A phenylalanine on a beta hairpin sits at the heart of this site on 3-carboxymuconate cye from Pseudomonas. The starting design, an 84-residue minibinder, lays its second strand along the hairpin's edge and brings two helices against the aromatic rings there. Every structure and outcome here is computed by a predictive model, and none comes from a binding experiment.

Target sequence: MVLEMTAQVAVFDYHDGVFKQTQLVDMKNKGVQEKNGGGALHTSPDGKFLYVTNRGDANQVVVFRIDQASGKLEEIQRRSLEGKEPREFAFDPTGKYMLFANQKSNQIVTVRRDPQSGKIGETVQKFDADSPSYLRFLTDK

Starting binder: MSEEDKEIFSGMKFALIGKNGDRPRPAVDLNRPADGKLLTRRQVRFLAIQMYKAFGLPYTEKNLEASVENMLAEQERRERARRQ

This is the structural model for those sequences.
């Protein structure tokens, strides 16, 4: 069984049918001996931010601003998701909240999100759920 | 595709970043083992094909090979930098 995962995101540019890697970003906390593992990767509804969860021991979301001209990622935040194994997440329809499924701590954690800065704010709610790994809003198609 | 290849690529996640309509910019989380092994040419080629498919992009053999060469070169460059 492969236990240690890279927890990295590669970014590519595309021109005339050809991909070229332009960036590699790392979810690992520097100077910390811990297990990592990618959980979920989603852009914000407005396309300006990228959110990546790191499972394992970190149990964090890493937030990147996306440079709209170049596609280059700039990390702006790392934040604990207050549980274990953030396997999936979603944005509410307004974009002002995010919901994280912490699979191994049996909870869904809802946090505030500032649509202008992309930053995640305070936890506003936690719901008990049995091993959550999938999130969708009922109004989605 | 080997059982090793299936494990390496089973956790892949894609997102499209950027707003350039004719120039998609994939962000790819391979979620692969951190065992120090580099991807082989065959594995890099498979990854490139998955990127074309994920975004509905047609490709020629020439363009696919150019993508593979770019990705292999970047992998080698980063490995050299890491060993220093």
């Amino acid at each position: 069984m492969v236990l240690e995962m890279t927890a990295q995101v590669a970014v590519f540019d595309y021109h005339d049918g050809v991909f070229k890697q332009t960036q590699l970003v790392d979810m690992k906390n520097k100077g910390v001996q811990e297990k990592n593992g990618g959980g979920a990767l989603h852009t914000s509804p407005d396309g300006k931010f990228l959110y990546v969860t790191n499972r394992g021991d970190a149990n964090q979301v890493v937030v990147f601003r996306i440079d709209q001209a170049s596609g280059k990622l700039e990390e702006i935040q790392r934040r604990s998701l207050e549980g274990k194994e953030p396997r999936e997440f979603a944005f509410d329809p307004t974009g002002k909240y995010m919901l994280f499924a912490n699979q191994k701590s049996n909870q869904i954690v809802t946090v505030r999100r500032d649509p202008q800065s992309g930053k995640i704010g305070e936890t506003v709610q936690k719901f008990d759920a049995d091993s959550p790994s999938y999130l969708r809003f009922l109004t989605d198609k | 595709m080997s059982e090793e290849d299936k494990e390496i690529f089973s956790g892949m996640k894609f997102a499209l970043i950027g707003k350039n309509g004719d120039r998609p910019r994939p962000a790819v989380d391979l979620n692969r083992p951190a065992d120090g092994k580099l991807l082989t040419r065959r594995q890099v080629r498979f990854l490139a094909i998955q990127m074309y498919k994920a975004f509905g992009l047609p490709y020629t053999e020439k363009n696919l090979e150019a993508s593979v060469e770019n990705m292999l070169a970047e992998q080698e460059r980063r490995e050299r930098a890491r060993r220093q």

Each step makes substitutions in the parent sequence, meaning the best binder so far, and is judged against it.

What does V28A do to a binder strand residue that pairs its backbone with target A10 and leans on target F12? The design ranks far lower. Alanine holds no lasting contact, the binder shifts, and binder I17 leaves target V11 and L73. Valine's branched side chain probably both favors the strand shape and seats it against the ring.

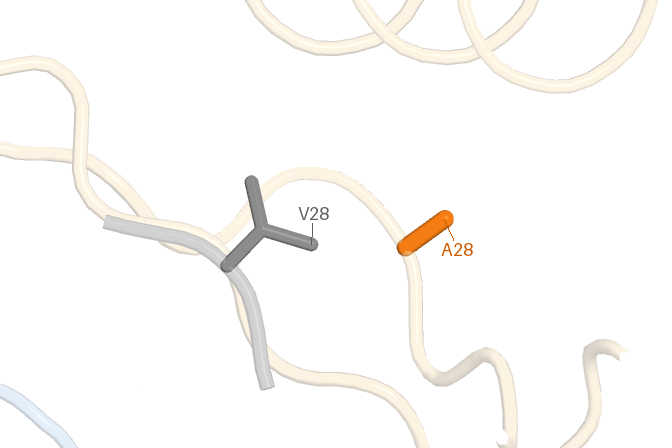
V28A is shown with the old binder laid onto the new pose, old side chain gray and new orange, with no target residue (blue in other close-ups) near enough to draw. These views use one predicted model apiece and draw its polar contacts as dashes; the text follows the consensus of the predictions, so the two can differ.

How does D22F fare, at a binder loop position with no steady target contact? Predicted affinity is much lower. Phenylalanine finds no partner either, yet the pose moves and binder A15 loses target L41. Direct contacts do not explain this; aspartate may help shape the turn between the binder's strands.

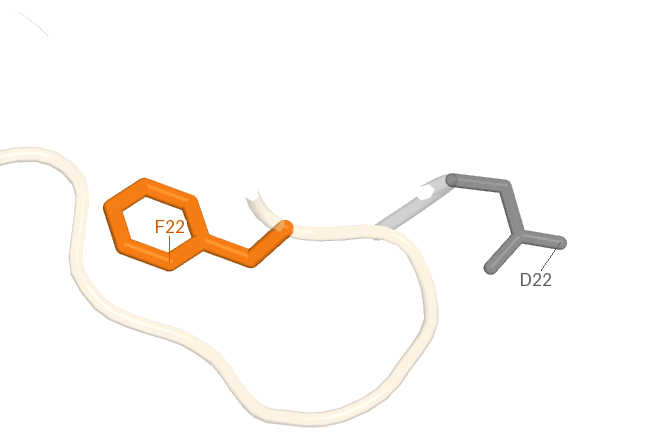
D22F is shown with the old binder overlaid on the new pose and no target residue within drawing range.

What about L16F+L30Y+P33V+E74L, where the first three, all in strands, graze target T43, Q8 and E4 to T6 respectively, and helical E74 rests on target Q21? The set is predicted to impair binding severely. Binder Y30 gains a backbone hydrogen bond to target Q8 and touches A10, but binder V33 has no steady contact and K13 loses its bond to target G39. No single substitution can be blamed.

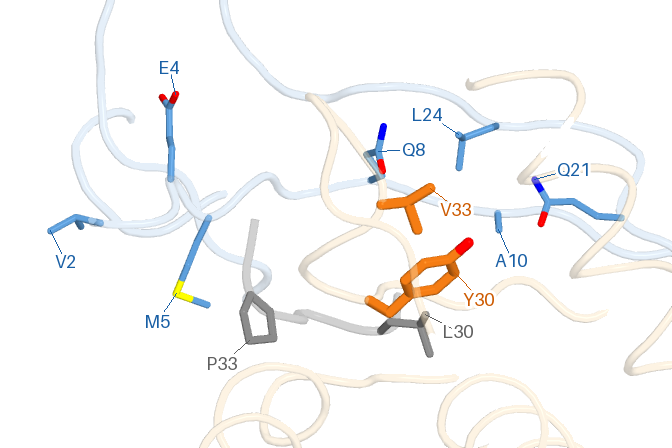
L30Y and P33V are shown with target residues including E4, M5, Q8 and A10.

What follows from N20E+P24L+L30M+A34E, given that binder N20 has no steady partner, P24 touches target Y14, L30 brushes target Q8, and loop residue A34 lies along target E4 to T6? The design ranks higher and becomes the parent sequence. Binder L24 and M30 form backbone hydrogen bonds with target Y14 and Q8. Binder E34 makes a salt bridge to target K28 despite the nearby negative charge of target E4, while binder R25 loses its bridge to target D13. Longer strand pairing and the new charge pair may both help, though neither is isolated.

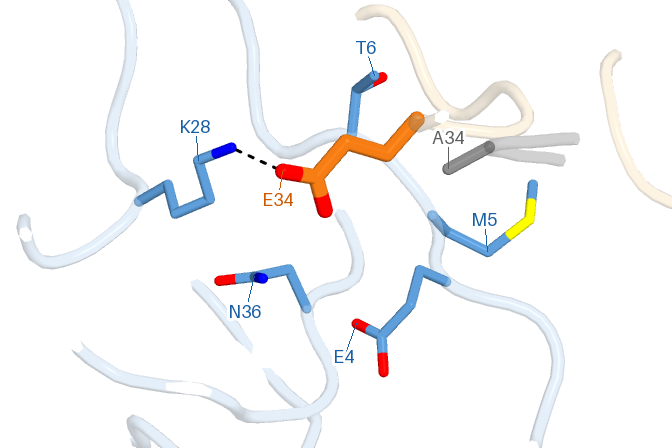
A34E is shown with target E4, M5, T6, K28 and N36.

What happens with D22L, now that this loop aspartate lies near the like charge of target D16? It ranks far worse. Leucine reaches target T43, but binder I17 loses target L73 and binder R23 loses its salt bridge to target D13. As with phenylalanine, a hydrophobic side chain may disturb the turn.

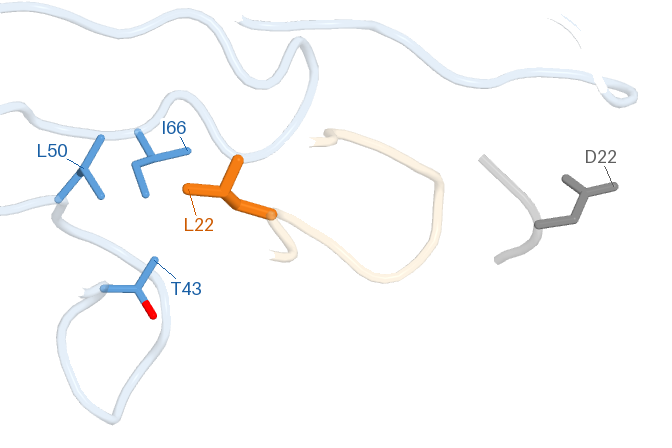
D22L is shown with target T43, L50 and I66, the old binder overlaid on the new pose.

How does D22Y+R23Y+L24V+E74L compare, replacing residues that respectively sit near target D16, bridge to D13, pair with Y14 and touch Q21? Predicted affinity is far lower. The binder shifts, leaving its residues 22 to 24 only skimming target F12, A10 and V9. This fits the earlier results at position 22, although the other substitutions may contribute.

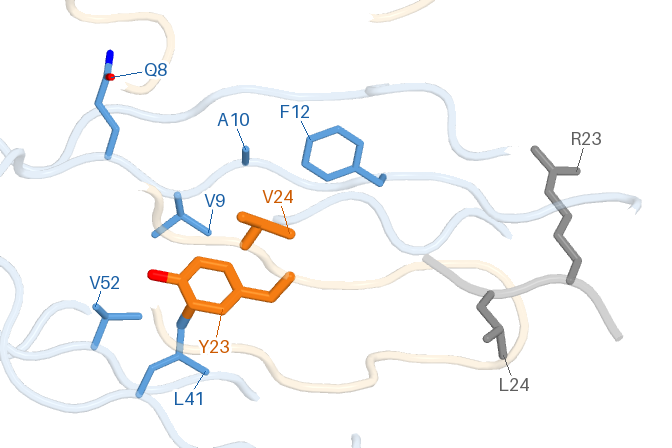
R23Y and L24V are shown with target residues including V9, A10 and F12, the old binder overlaid on the new pose.

What does D29L do to a strand aspartate lying against target L41? It is predicted to improve binding and is carried into the parent sequence. Leucine keeps that contact and adds target V9, G38, A40 and V52. This patch is largely nonpolar, so it probably suits leucine better than a carboxylate, which is costly to take out of water.

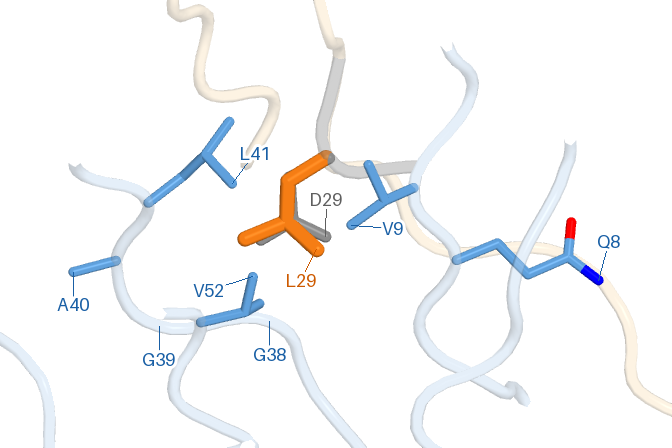
D29L is shown among target residues including V9, G38, A40, L41 and V52.

What is the effect of R23K, at a strand arginine salt-bridged to target D13? The ranking is about the same, so the parent sequence stays. Lysine lies against target H15 instead, suggesting that this particular bridge is dispensable.

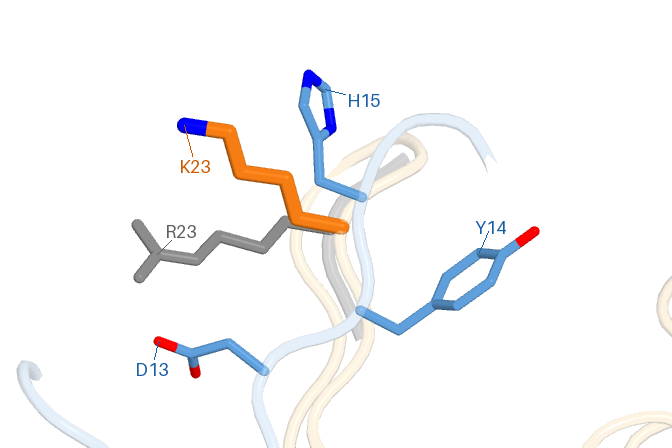
R23K is shown with target D13, Y14 and H15.

How does I17L fare on the binder's first strand, where isoleucine nestles among target V11, T43, L50, I66 and L73? Predicted affinity hardly moves, and isoleucine is kept. Leucine reaches all of these except T43, so the hydrophobic patch seems to accept either shape.

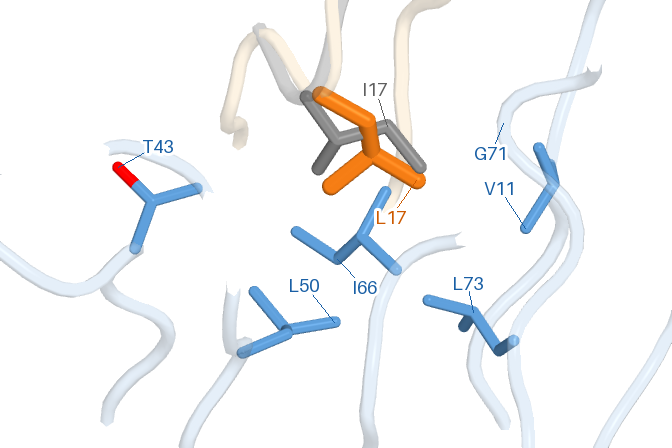
I17L is shown with target V11, T43, L50, I66, G71 and L73.

What comes of R25H+P26L+L29M+Y52F? On the strand, binder R25 holds target D13, A69 and S70, binder P26 meets target F12, Y14 and F19, and binder L29 fills its nonpolar patch; helical Y52 touches target G17 and F19. The design ranks level with the parent sequence and is not adopted. Histidine drops the salt bridge but still bonds to the target backbone at A69 and S70, while the other new side chains remain on hydrophobic surfaces. Broadly preserved chemistry may explain the tie, though gains and losses could cancel.

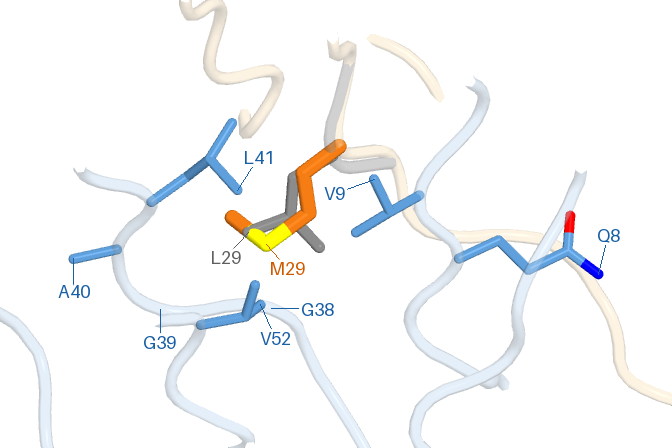
L29M is shown with target residues including V9, G38, G39, A40 and L41.

What does N31T change, where a strand asparagine hydrogen-bonds to the backbone of target G38? Predicted binding is essentially unchanged, and asparagine stays. Threonine makes the same bond and also touches target M5 and G37. Either small polar side chain appears adequate.

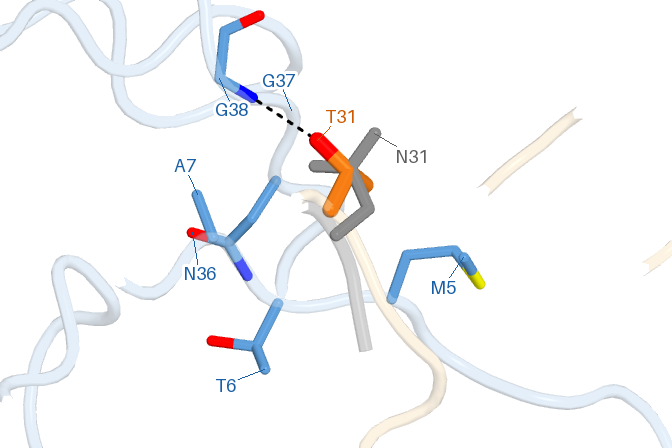
N31T is shown with target residues including M5, G37 and G38.

And R32L, at a strand residue that pairs with target T6 and rests against Q8? It ranks about equal and is set aside. Leucine retains both contacts, which suggests that backbone pairing matters more here than charge.

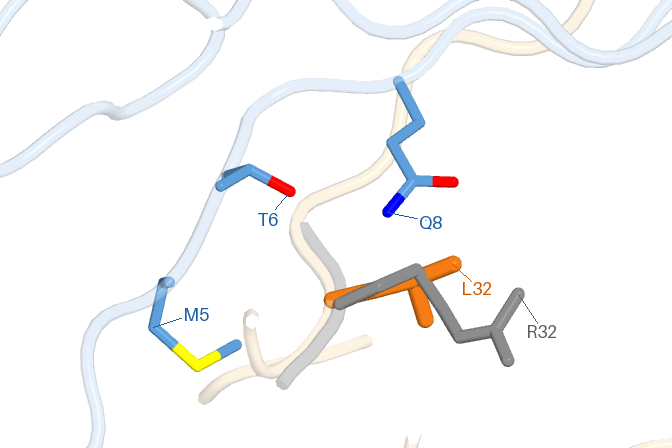
R32L is shown with target M5, T6 and Q8.

Where does K13I+R23A+R25E+E74W land, when binder K13 skims target G39 and L41, both arginines bridge to target D13, and binder E74 touches target Q21? It ranks far lower. Isoleucine meets target L41 and tryptophan spreads over target Q21, Q23 and L24, but the pose shifts and binder A23 and E25 hold no steady contact. Removing both positive charges beside target D13 while adding a negative one is a plausible cause, though it is not tested alone.

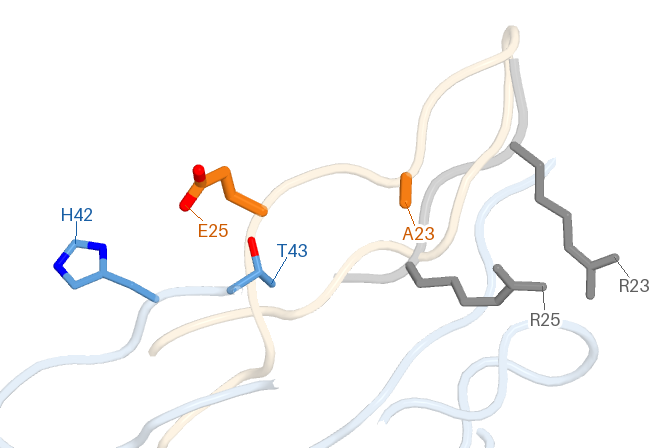
R25E and R23A are shown with target H42 and T43, the old binder overlaid on the new pose.

What does P26F do to the strand proline set among target F12, Y14 and F19? Predicted affinity is similar, and proline remains. Phenylalanine keeps the backbone bond to target F12 and touches the other two rings, while binder I17 and L29 lose some contacts. The larger side chain seems to fit without net benefit.

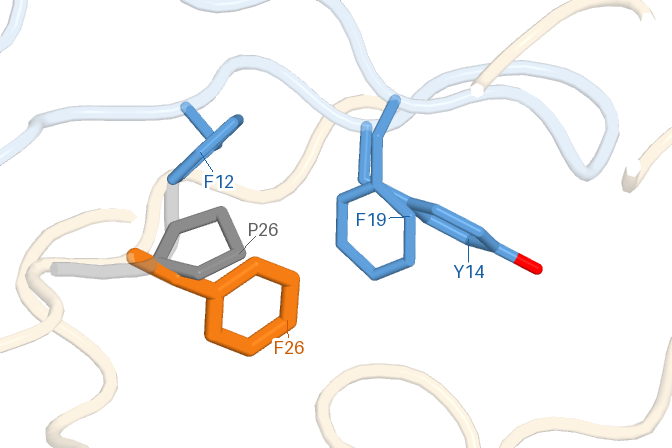
P26F is shown with target F12, Y14 and F19.

How about R23Y+L57T+N63E+S67Q? Binder R23 bridges to target D13, loop residue L57 covers target Y14 and F19, and on the third helix N63 meets target G17 and V18 while S67 bonds to target F19. The combination is predicted to impair binding. Tyrosine touches target H15, threonine hydrogen-bonds to target Y14 but leaves F19, and glutamine keeps serine's contacts. Binder E63 has no steady partner, and its neighbors A66 and N70 lose contacts, so a loosened helix may be the cause.

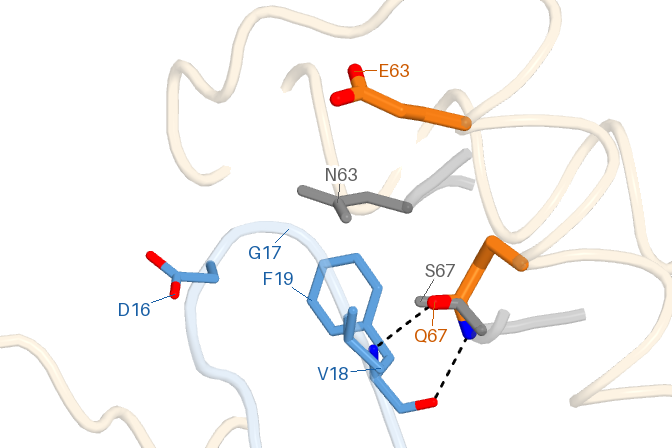
S67Q and N63E are shown with target D16, G17, V18 and F19.

What results from A27D, where a strand alanine lightly touches target V9, A10, V11 and L41? The design ranks much worse. Aspartate lies against target V9, and binder I17 loses target V11, L50 and L73. A larger, charged group probably sits poorly on this nonpolar surface.

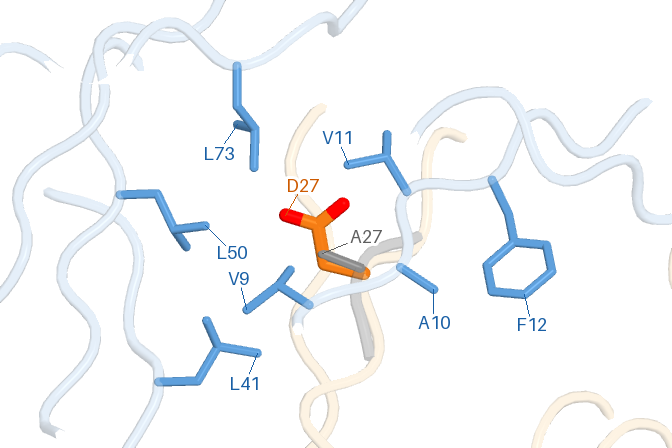
A27D is shown with target residues including V9, A10, V11 and L41.

How does R23K+P26F+Y52F+E74S perform, at positions that contact, in order, target D13, the three aromatic rings, G17 with F19, and Q21? Its rank is about the same, leaving the parent sequence in place. Lysine keeps the salt bridge here, both phenylalanines meet target Y14 and F19, and serine bonds to the backbone of target Q21. The rings stay covered, which may account for the tolerance.

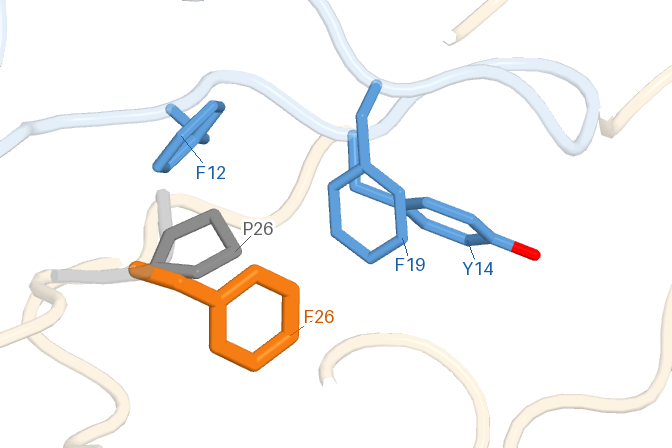
P26F is shown beside target F12, Y14 and F19.

What does K13S do on the first strand, where lysine only brushes target G39 and L41? Predicted affinity is little changed, and lysine is retained. Serine hydrogen-bonds to the backbone of target G39, perhaps gaining little over the water it would displace.

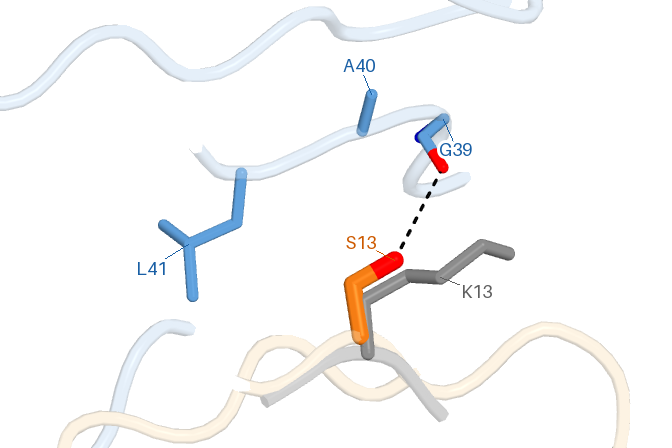
K13S is shown with target G39, A40 and L41.

The best design overall carries N20E+P24L+D29L+L30M+A34E. It ranks far higher than the start, and its interface is predicted with confidence.

Final binder: MSEEDKEIFSGMKFALIGKEGDRLRPAVLMNRPEDGKLLTRRQVRFLAIQMYKAFGLPYTEKNLEASVENMLAEQERRERARRQ

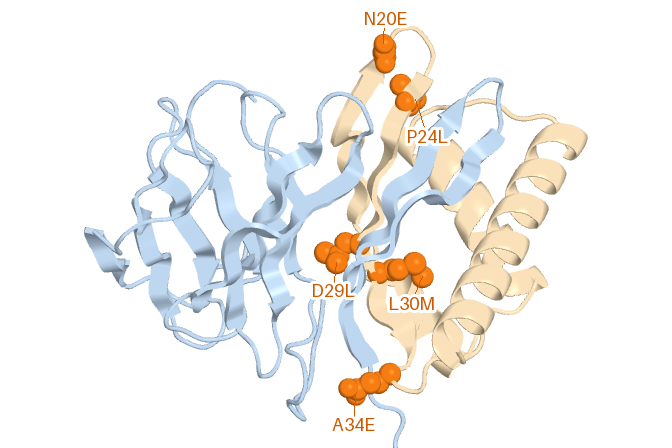
The whole final complex is shown with the target pale blue, the binder pale orange and side chains that differ from the start as orange spheres.

For this target, the predictions favor a binder that extends its sheet, with binder positions 24, 26, 28, 30, 32 and 34 pairing backbone to backbone with target Y14, F12, A10, Q8, T6 and E4. Side chains can vary at binder 26 and 32, but valine is strongly preferred to alanine at 28. Aliphatic residues suit binder 17, against target V11, I66 and L73, and binder 29, against target V9, L41 and V52. Leucine at 29 is the only gain traced to a single substitution.

The favored designs also cover target F12, Y14 and F19 with hydrophobic or aromatic side chains at binder 26, 51, 52, 57 and 71, hold the third helix against the target hairpin, and keep a positive charge at binder 23 or 25, near target D13. The predictions argue against aspartate at binder 27 or 29 and against bulky hydrophobic replacements for binder D22. More tentatively, since the evidence comes from combined substitutions, they also argue against removing both positive charges or disturbing the contacts of binder L57 and N63.